User: Which surface does this nanobody cover? The target is an EFTu/EF1A C-terminal domain-containing protein from an unclassified Pseudomonas.

Target: MTTVEAEVTFLAPEQGGRQLGPLLDNQRYRPHLRVPPDPSMLGVEFVAGPEGQSPFGVPVLATIRFVYEPDVSYAALRSGCRFEILEGARMVGYGTVVQRGET

Starting nanobody: EVQLVESGGGQVETGGSLRLSCQASGSLAEYDLAAWFRQRPGKEREFVATISNDGSVITYGSSVKGRFTISRDNAKSTVYLQMNSLKPEDTAVYYCYASRGFIRSWGQGTQVTVSS

Computed backbone of the complex, before any changes:
């Protein structure tokens, strides 16, 4: 399955983000990514990242798997691509693709 | 955008140690993430270790955890990778990486060769 390594930064609650930083290494965090200005919501799963609750306001490196291939195109998520992390309509973070690989 | 130059690579026997250094051309004080990646022969480039600006968030790749230590010295604009208990599988070109917002910088790489 296709994955990317990305830098991600989560917004603090006072910035509209999550109350607690997500766990990125337990394969249970499945937000959407959006690559502005394209309105498409791209379903993903975080599969690796720092242990424990992710910090707010500082970048961490995470591994993100594309969930809905081939029915959803993830072609925009290439090296250097900037994206938003969404939970529903709420932006909870943002990131940049560092590199794209296949597992 | 800073320029990054790696040094400290070379040849070493299995079980040995090396310390890689990554010197930036300017200040790393505002670079929120620094990292080492490597590219083993015939493989895609993979992350090795990452470190946040103040050193409070550190991540290691599973194959190097416990053997490698990343550190940074913002006053010297330098990122380090201490590599202990080296194995032939650690043979690779090692790349320094640093980022500041959407600005990303890569070094040219330094070769590490671990012999049997």
């Amino acid at each position: 399955m296709t994955t990317v390594e990305a830098e991600v930064t989560f917004l603090a609650p006072e910035q509209g983000g999550r109350q607690l930083g997500p766990l990125l290494d337990n394969q249970r965090y499945r937000p959407h990514l959006r690559v502005p200005p394209d309105p498409s919501m791209l379903g993903v799963e975080f599969v690796a990242g720092p242990e424990g609750q992710s910090p707010f306001g500082v970048p961490v490196l995470a591994t993100i798997r594309f969930v809905y291939e081939p029915d959803v195109s993830y072609a925009a998520l290439r090296s250097g691509c900037r994206f938003e992390i969404l939970e529903g309509a709420r932006m909870v973070g943002y990131g940049t693709v560092v590199q794209r690989g296949e597992t | 955008e800073v320029q990054l130059v790696e040094s400290g690579g070379g040849q070493v026997e299995t079980g040995g140690s090396l310390r890689l250094s990554c010197q930036a051309s300017g200040s790393l004080a505002e670079y929120d993430l620094a990292a080492w990646f490597r590219q083993r022969p015939g493989k895609e480039r993979e992350f090795v270790a990452t470190i946040s600006n103040d050193g409070s968030v550190i991540t290691y790749g599973s194959s190097v955890k416990g053997r490698f230590t990343i550190s940074r010295d913002n006053a010297k604009s330098t990122v380090y990778l201490q590599m202990n208990s080296l194995k032939p599988e650690d043979t690779a070109v090692y790349y320094c990486y640093a980022s500041r917002g959407f600005i990303r910088s890569w070094g040219q790489g330094t070769q590490v060769t671990v012999s049997s």

Advisor: It covers several strands and their neighboring loops, including target Glu7, Pro59, Leu61 and Val98, using both its CDR loops and its framework. Numbering is sequential along each chain rather than by an antibody scheme. All structures and binding changes here are computed, not measured.

User: Is the interaction likely to be reinforced by the binder edits L33Y and F102L?

Advisor: No, it is likely badly undermined. Binder Leu33 in CDR1 rests against target Glu7 and Pro59, and Phe102 in CDR3 against target Arg82. The variant has no reliable placement. Tyrosine may crowd the first site, or leucine may cover the second poorly.

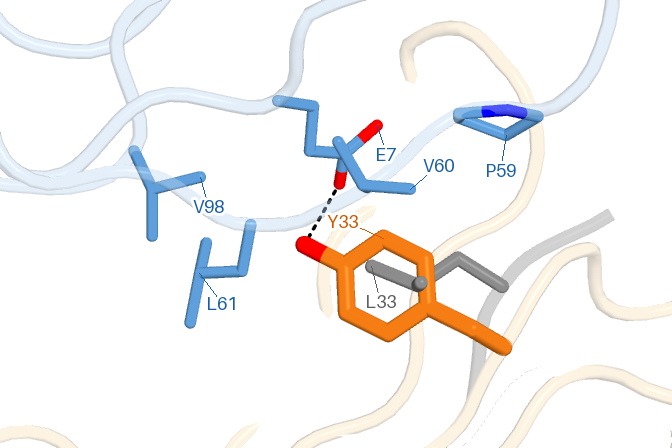
L33Y near target Glu7, Pro59 and Leu61, with the old side chain gray, the new one orange and the target's residues blue. Only one of the repeated predictions is pictured each time, with dashes for its possible hydrogen bonds; the discussion ignores those that don't recur across predictions.

User: How do L33K and F102S look for binding?

Advisor: Very poor; predicted binding falls sharply and the placement is uncertain. Lysine could in principle pair with target Glu7, but it brings charge beside the nonpolar Pro59, while serine removes the ring lying against target Arg82. Either could be responsible.

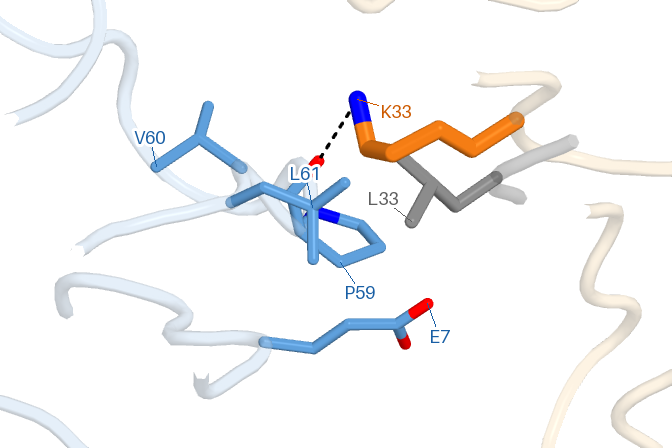
L33K near target Glu7, Pro59 and Val60.

User: Would I regret ordering L33R with V57M?

Advisor: Probably; predicted binding is much worse, with no dependable pose. Binder Val57 in CDR2 only grazes target Pro55 and Val60. The loss of Leu33 is common to these variants, so its compact, nonpolar shape may matter, though each has another edit too.

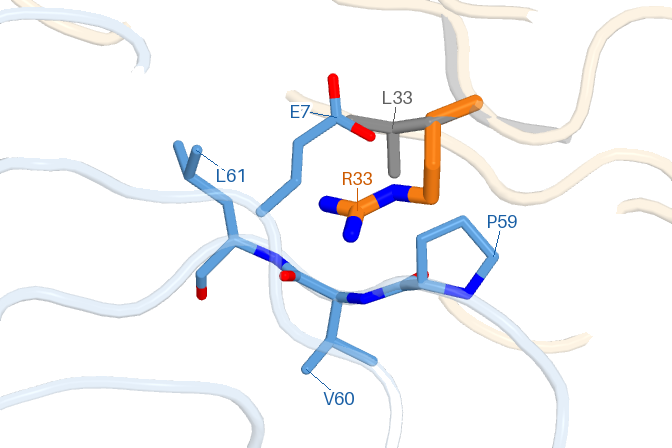
L33R overlaid on the earlier pose, near target Glu7, Pro59 and Val60.

User: Are E30R and R104G likely to reinforce the interaction?

Advisor: Yes, likely reinforced, and this variant becomes the current lead. Binder position 30 in CDR1 has no lasting contact either way. Arg104 in CDR3 brushes target Thr96, Val98 and nearby residues, whereas glycine makes no stable contact.

Elsewhere, binder Val57 settles against target Pro50 and Val60, and Phe102 gains target Tyr94, while binder Tyr97 loses its hydrogen bond and packing with target Glu7. Removing the long arginine may let the binder reseat, but neither edit is isolated.

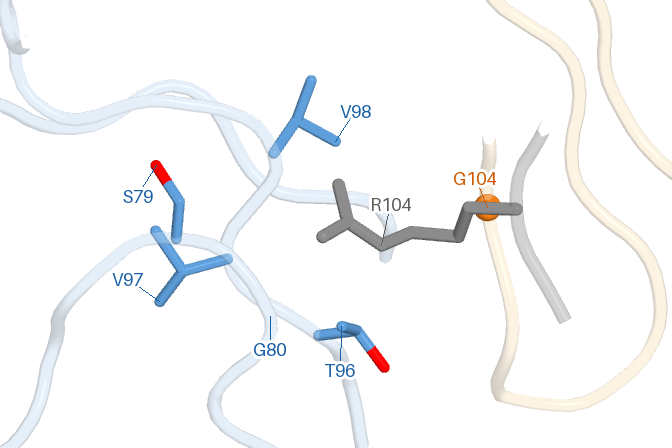
R104G near target Ser79, Thr96 and Val98.

User: How does V57I look on that lead?

Advisor: Unremarkable, with predicted binding about unchanged, so valine stays. Both side chains nestle against target Pro50, Pro55 and Val60, suggesting this nonpolar patch accepts an extra carbon without rewarding it. Binder Tyr97 also regains its hydrogen bond to target Glu7.

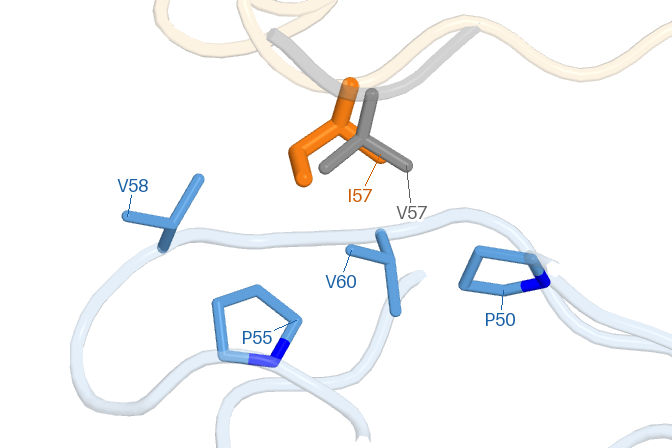
V57I near target Pro50, Pro55 and Val60.

User: Are L33I and S99H edits I'd regret ordering?

Advisor: Probably; predicted binding drops steeply and no trustworthy pose emerges. In the lead, binder Leu33 touches target Glu7, Pro59, Val60 and Leu61, and Ser99 in CDR3 hydrogen-bonds to that same glutamate. Isoleucine branches closer to the backbone and histidine is much larger than serine, so either might spoil the fit.

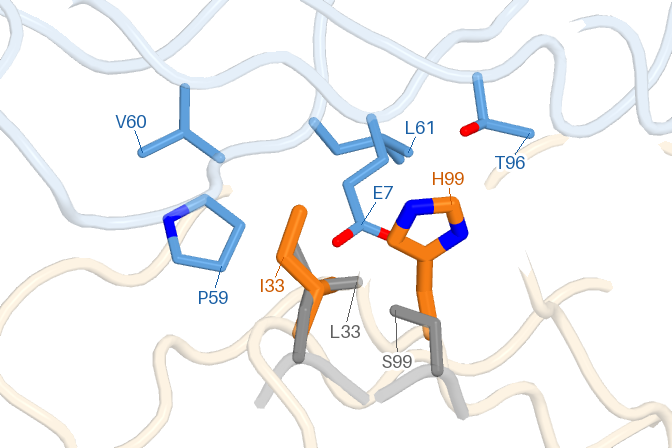
L33I and S99H overlaid on the earlier pose, near target Glu7, Pro59 and Thr96.

User: Is the interaction likely to be reinforced by I103D?

Advisor: Yes, likely reinforced, making this the current lead. Binder Ile103 in CDR3 has no persistent contact, while aspartate just reaches target Arg82. Attraction between opposite charges is a plausible reason, although no salt bridge is modelled.

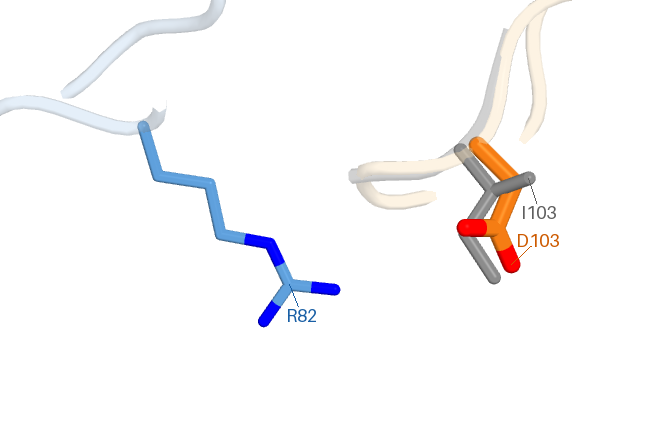
I103D near target Arg82.

User: How does Y97V look for binding?

Advisor: Very poor; predicted binding deteriorates greatly and the pose becomes unreliable. Binder Tyr97, at the base of CDR3, lies against target Val98. Valine is probably too short to fill that space, and it has no hydroxyl to offer target Glu7. This lone edit shows how much the prediction depends on the tyrosine.

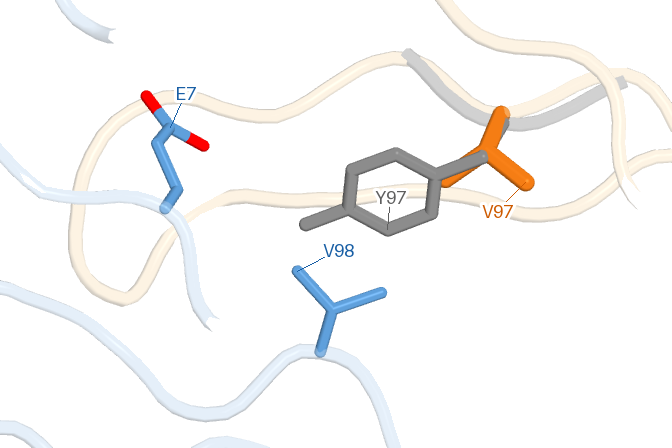
Y97V overlaid on the earlier pose, near target Glu7 and Val98.

User: Would I regret ordering D32T with D103L?

Advisor: Probably; binding is expected to weaken, so the lead stands. Binder Asp32 in CDR1 skims target Pro59, and threonine adds only a glancing contact with target Glu7. Leucine at 103 loses the light touch on target Arg82, along with the charge that may attract it.

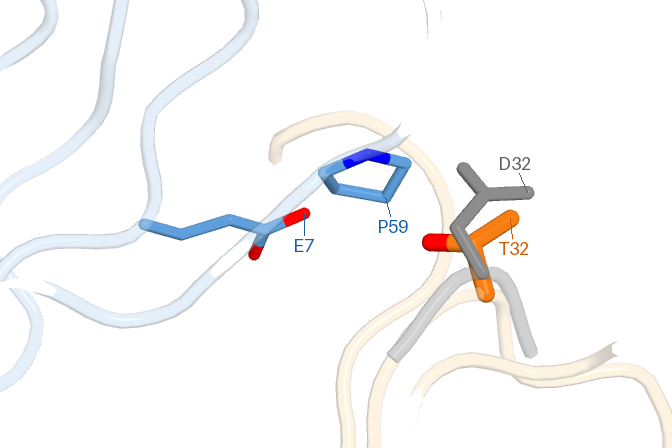
D32T near target Glu7 and Pro59.

User: Are D32L and D103N likely to reinforce the interaction?

Advisor: No, likely undermined. The new side chains lose the faint contacts with target Pro59 and Arg82, and binder Phe102 slips off target Tyr94. Asparagine resembles aspartate without its charge, which fits a role for charge at 103, though D32L may contribute.

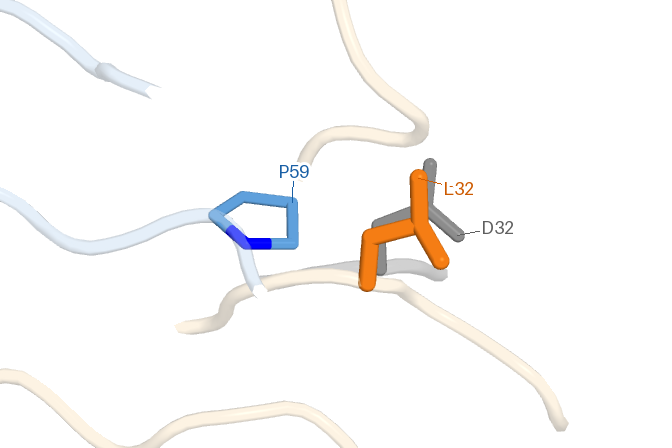
D32L near target Pro59.

User: How do Y31F and S56A look for binding?

Advisor: Promising: predicted binding improves, and this is now the current lead. Each edit removes a hydroxyl, in CDR1 and CDR2 respectively. Neither binder position engages the target consistently before or after, so the contacts don't explain the gain.

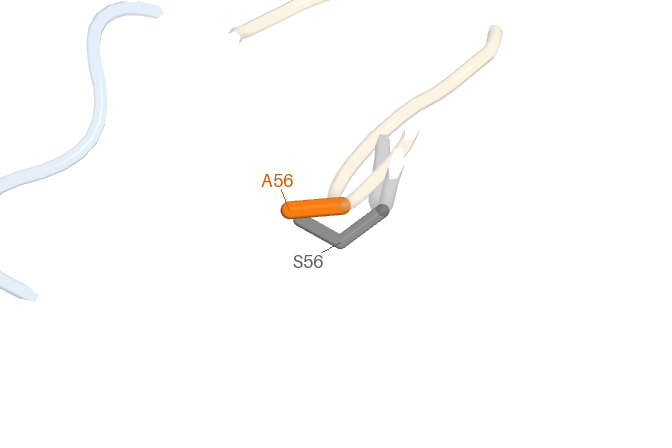
S56A, with no target residue close enough to be drawn.

User: Would I regret ordering R30E with F31Y?

Advisor: Probably; predicted binding is far weaker, with no settled pose. Binder Arg30 and Phe31 have no regular target contacts to lose, and both edits restore residues that the starting design tolerates. The contacts leave this unexplained; the effect may depend on the other edits now present.

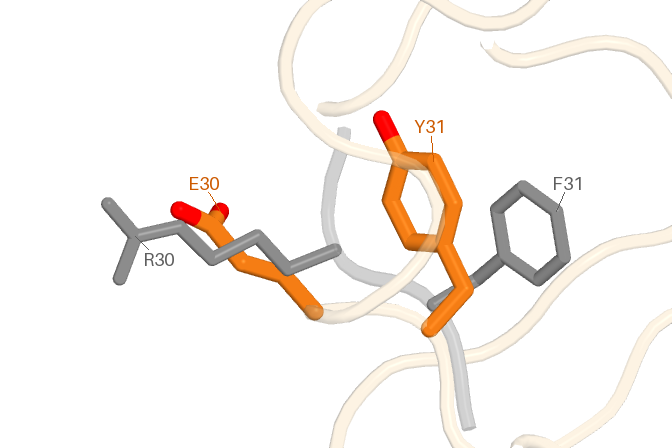
R30E and F31Y, with no target residue close enough to be drawn.

User: Is the interaction likely to be reinforced by N53M?

Advisor: No, likely left as is, and asparagine stays. Binder Asn53 in CDR2 brushes target Val58 and Pro59. Methionine sits more firmly on the proline, and framework Arg45 adds packing against target Gln99, but more contact brings no clear predicted benefit.

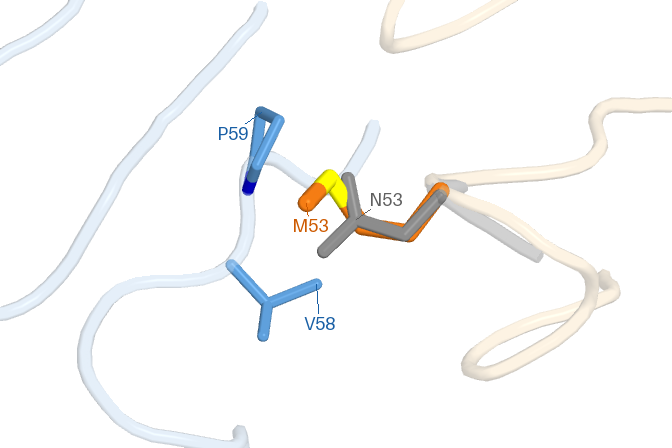
N53M near target Val58 and Pro59.

User: How do F31H and D103S look for binding?

Advisor: Poor; predicted binding deteriorates. Binder position 31 still has no sustained contact, and serine at 103 no longer reaches target Arg82. Losing the negative charge again accompanies a decline, though histidine could share the blame.

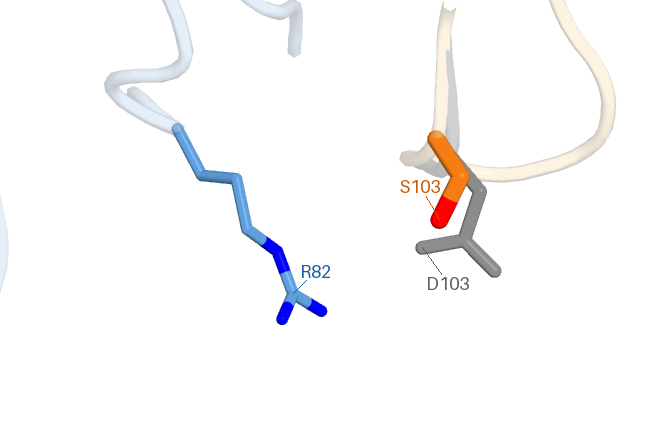
D103S near target Arg82.

User: Is S52K with N53R something I'd regret ordering?

Advisor: Probably; the predicted loss is large, and the binder has no convincing placement. Its Ser52 in CDR2 hydrogen-bonds to the backbone of target Pro59, while Asn53 lightly touches Val58 and Pro59. Two long, positive side chains may be hard to accommodate against this largely nonpolar loop.

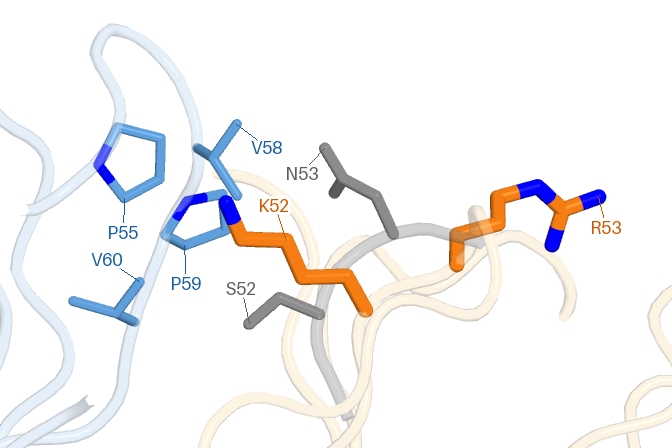
S52K and N53R overlaid on the earlier pose, near target Val58, Pro59 and Val60.

User: Are T50L and F102H likely to reinforce the interaction?

Advisor: No, likely severely undermined, with the pose in doubt. Binder Thr50 in CDR2 meets target Leu61, and Phe102 lies against target Arg82 and Tyr94. Leucine may be too bulky, or histidine too polar to replace the phenyl ring; the pair doesn't separate these possibilities.

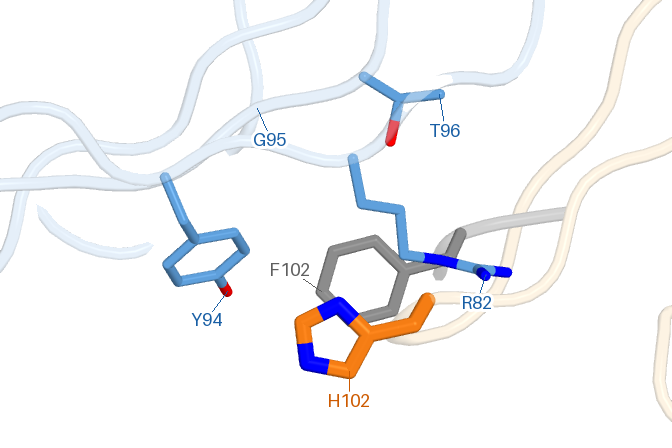
F102H near target Arg82 and Tyr94.

User: How do S52Y and Y97T look for binding?

Advisor: Very poor; predicted binding falls a long way, and no credible pose remains. Binder Ser52 bonds to the target's Pro59 backbone, where tyrosine may not fit. In the lead, binder Tyr97 hydrogen-bonds to target Glu7 and presses against it and Val98. Threonine keeps a hydroxyl but, like valine, lacks the reach.

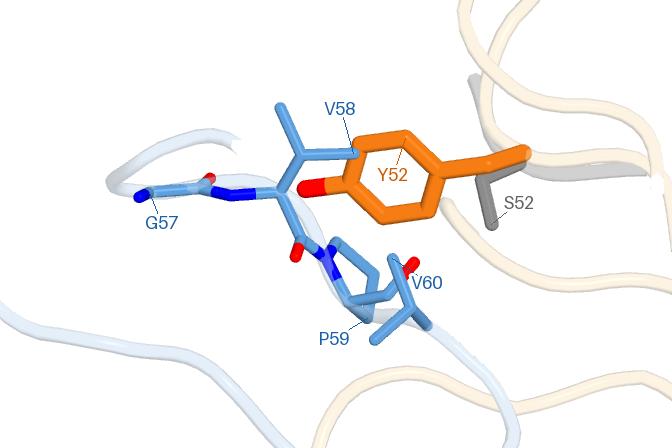
S52Y overlaid on the earlier pose, near target Val58, Pro59 and Val60.

User: Which design comes out best overall?

Advisor: The one carrying E30R, Y31F, S56A, I103D and R104G. It is predicted to bind far better than the start, with a confidently modelled interface.

Its sequence: EVQLVESGGGQVETGGSLRLSCQASGSLARFDLAAWFRQRPGKEREFVATISNDGAVITYGSSVKGRFTISRDNAKSTVYLQMNSLKPEDTAVYYCYASRGFDGSWGQGTQVTVSS

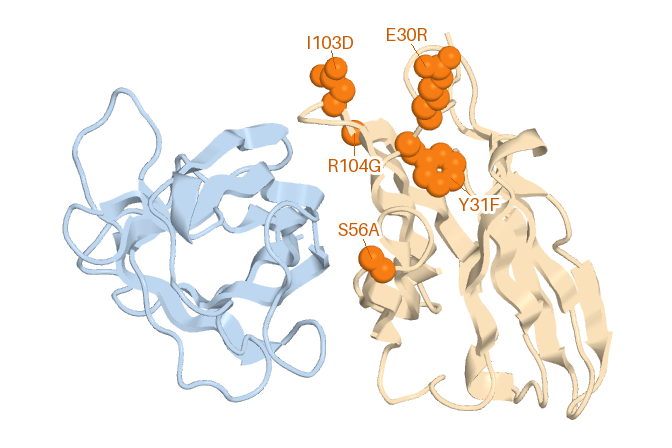
The whole final complex, with the target pale blue, the binder pale orange and side chains that differ from the start as orange spheres.

User: What does this target want from a binder?

Advisor: The predictions favor a preserved core with adjustments around its edge. The clearest requirement is binder Tyr97, long enough to reach both target Glu7 and Val98. Small hydroxyl side chains at binder 99 and 52 hydrogen-bond to target Glu7 and the Pro59 backbone. Binder Leu33 covers target Pro59 and Val60, Thr50 meets Leu61, and Phe102 lies on Arg82 and Tyr94. Evidence for these other positions comes only from paired edits. Valine or isoleucine at binder 57 suits the target's proline-rich patch.

The framework contributes too, though no variant tests it. Binder Phe37, Phe47 and Trp106 together cover target Leu61, Val98 and Gln99, binder Arg45 hydrogen-bonds to Gln99, and binder Lys65 forms a salt bridge with target Glu51.

At the edge, the predictions favor aspartate at binder 103, near target Arg82, along with the pairs Arg30 with Gly104 and Phe31 with Ala56. They argue against shortening Tyr97 and, less certainly, against replacing Leu33 or Phe102, enlarging the residues at 50, 52 or 99, or removing the negative charge at 103.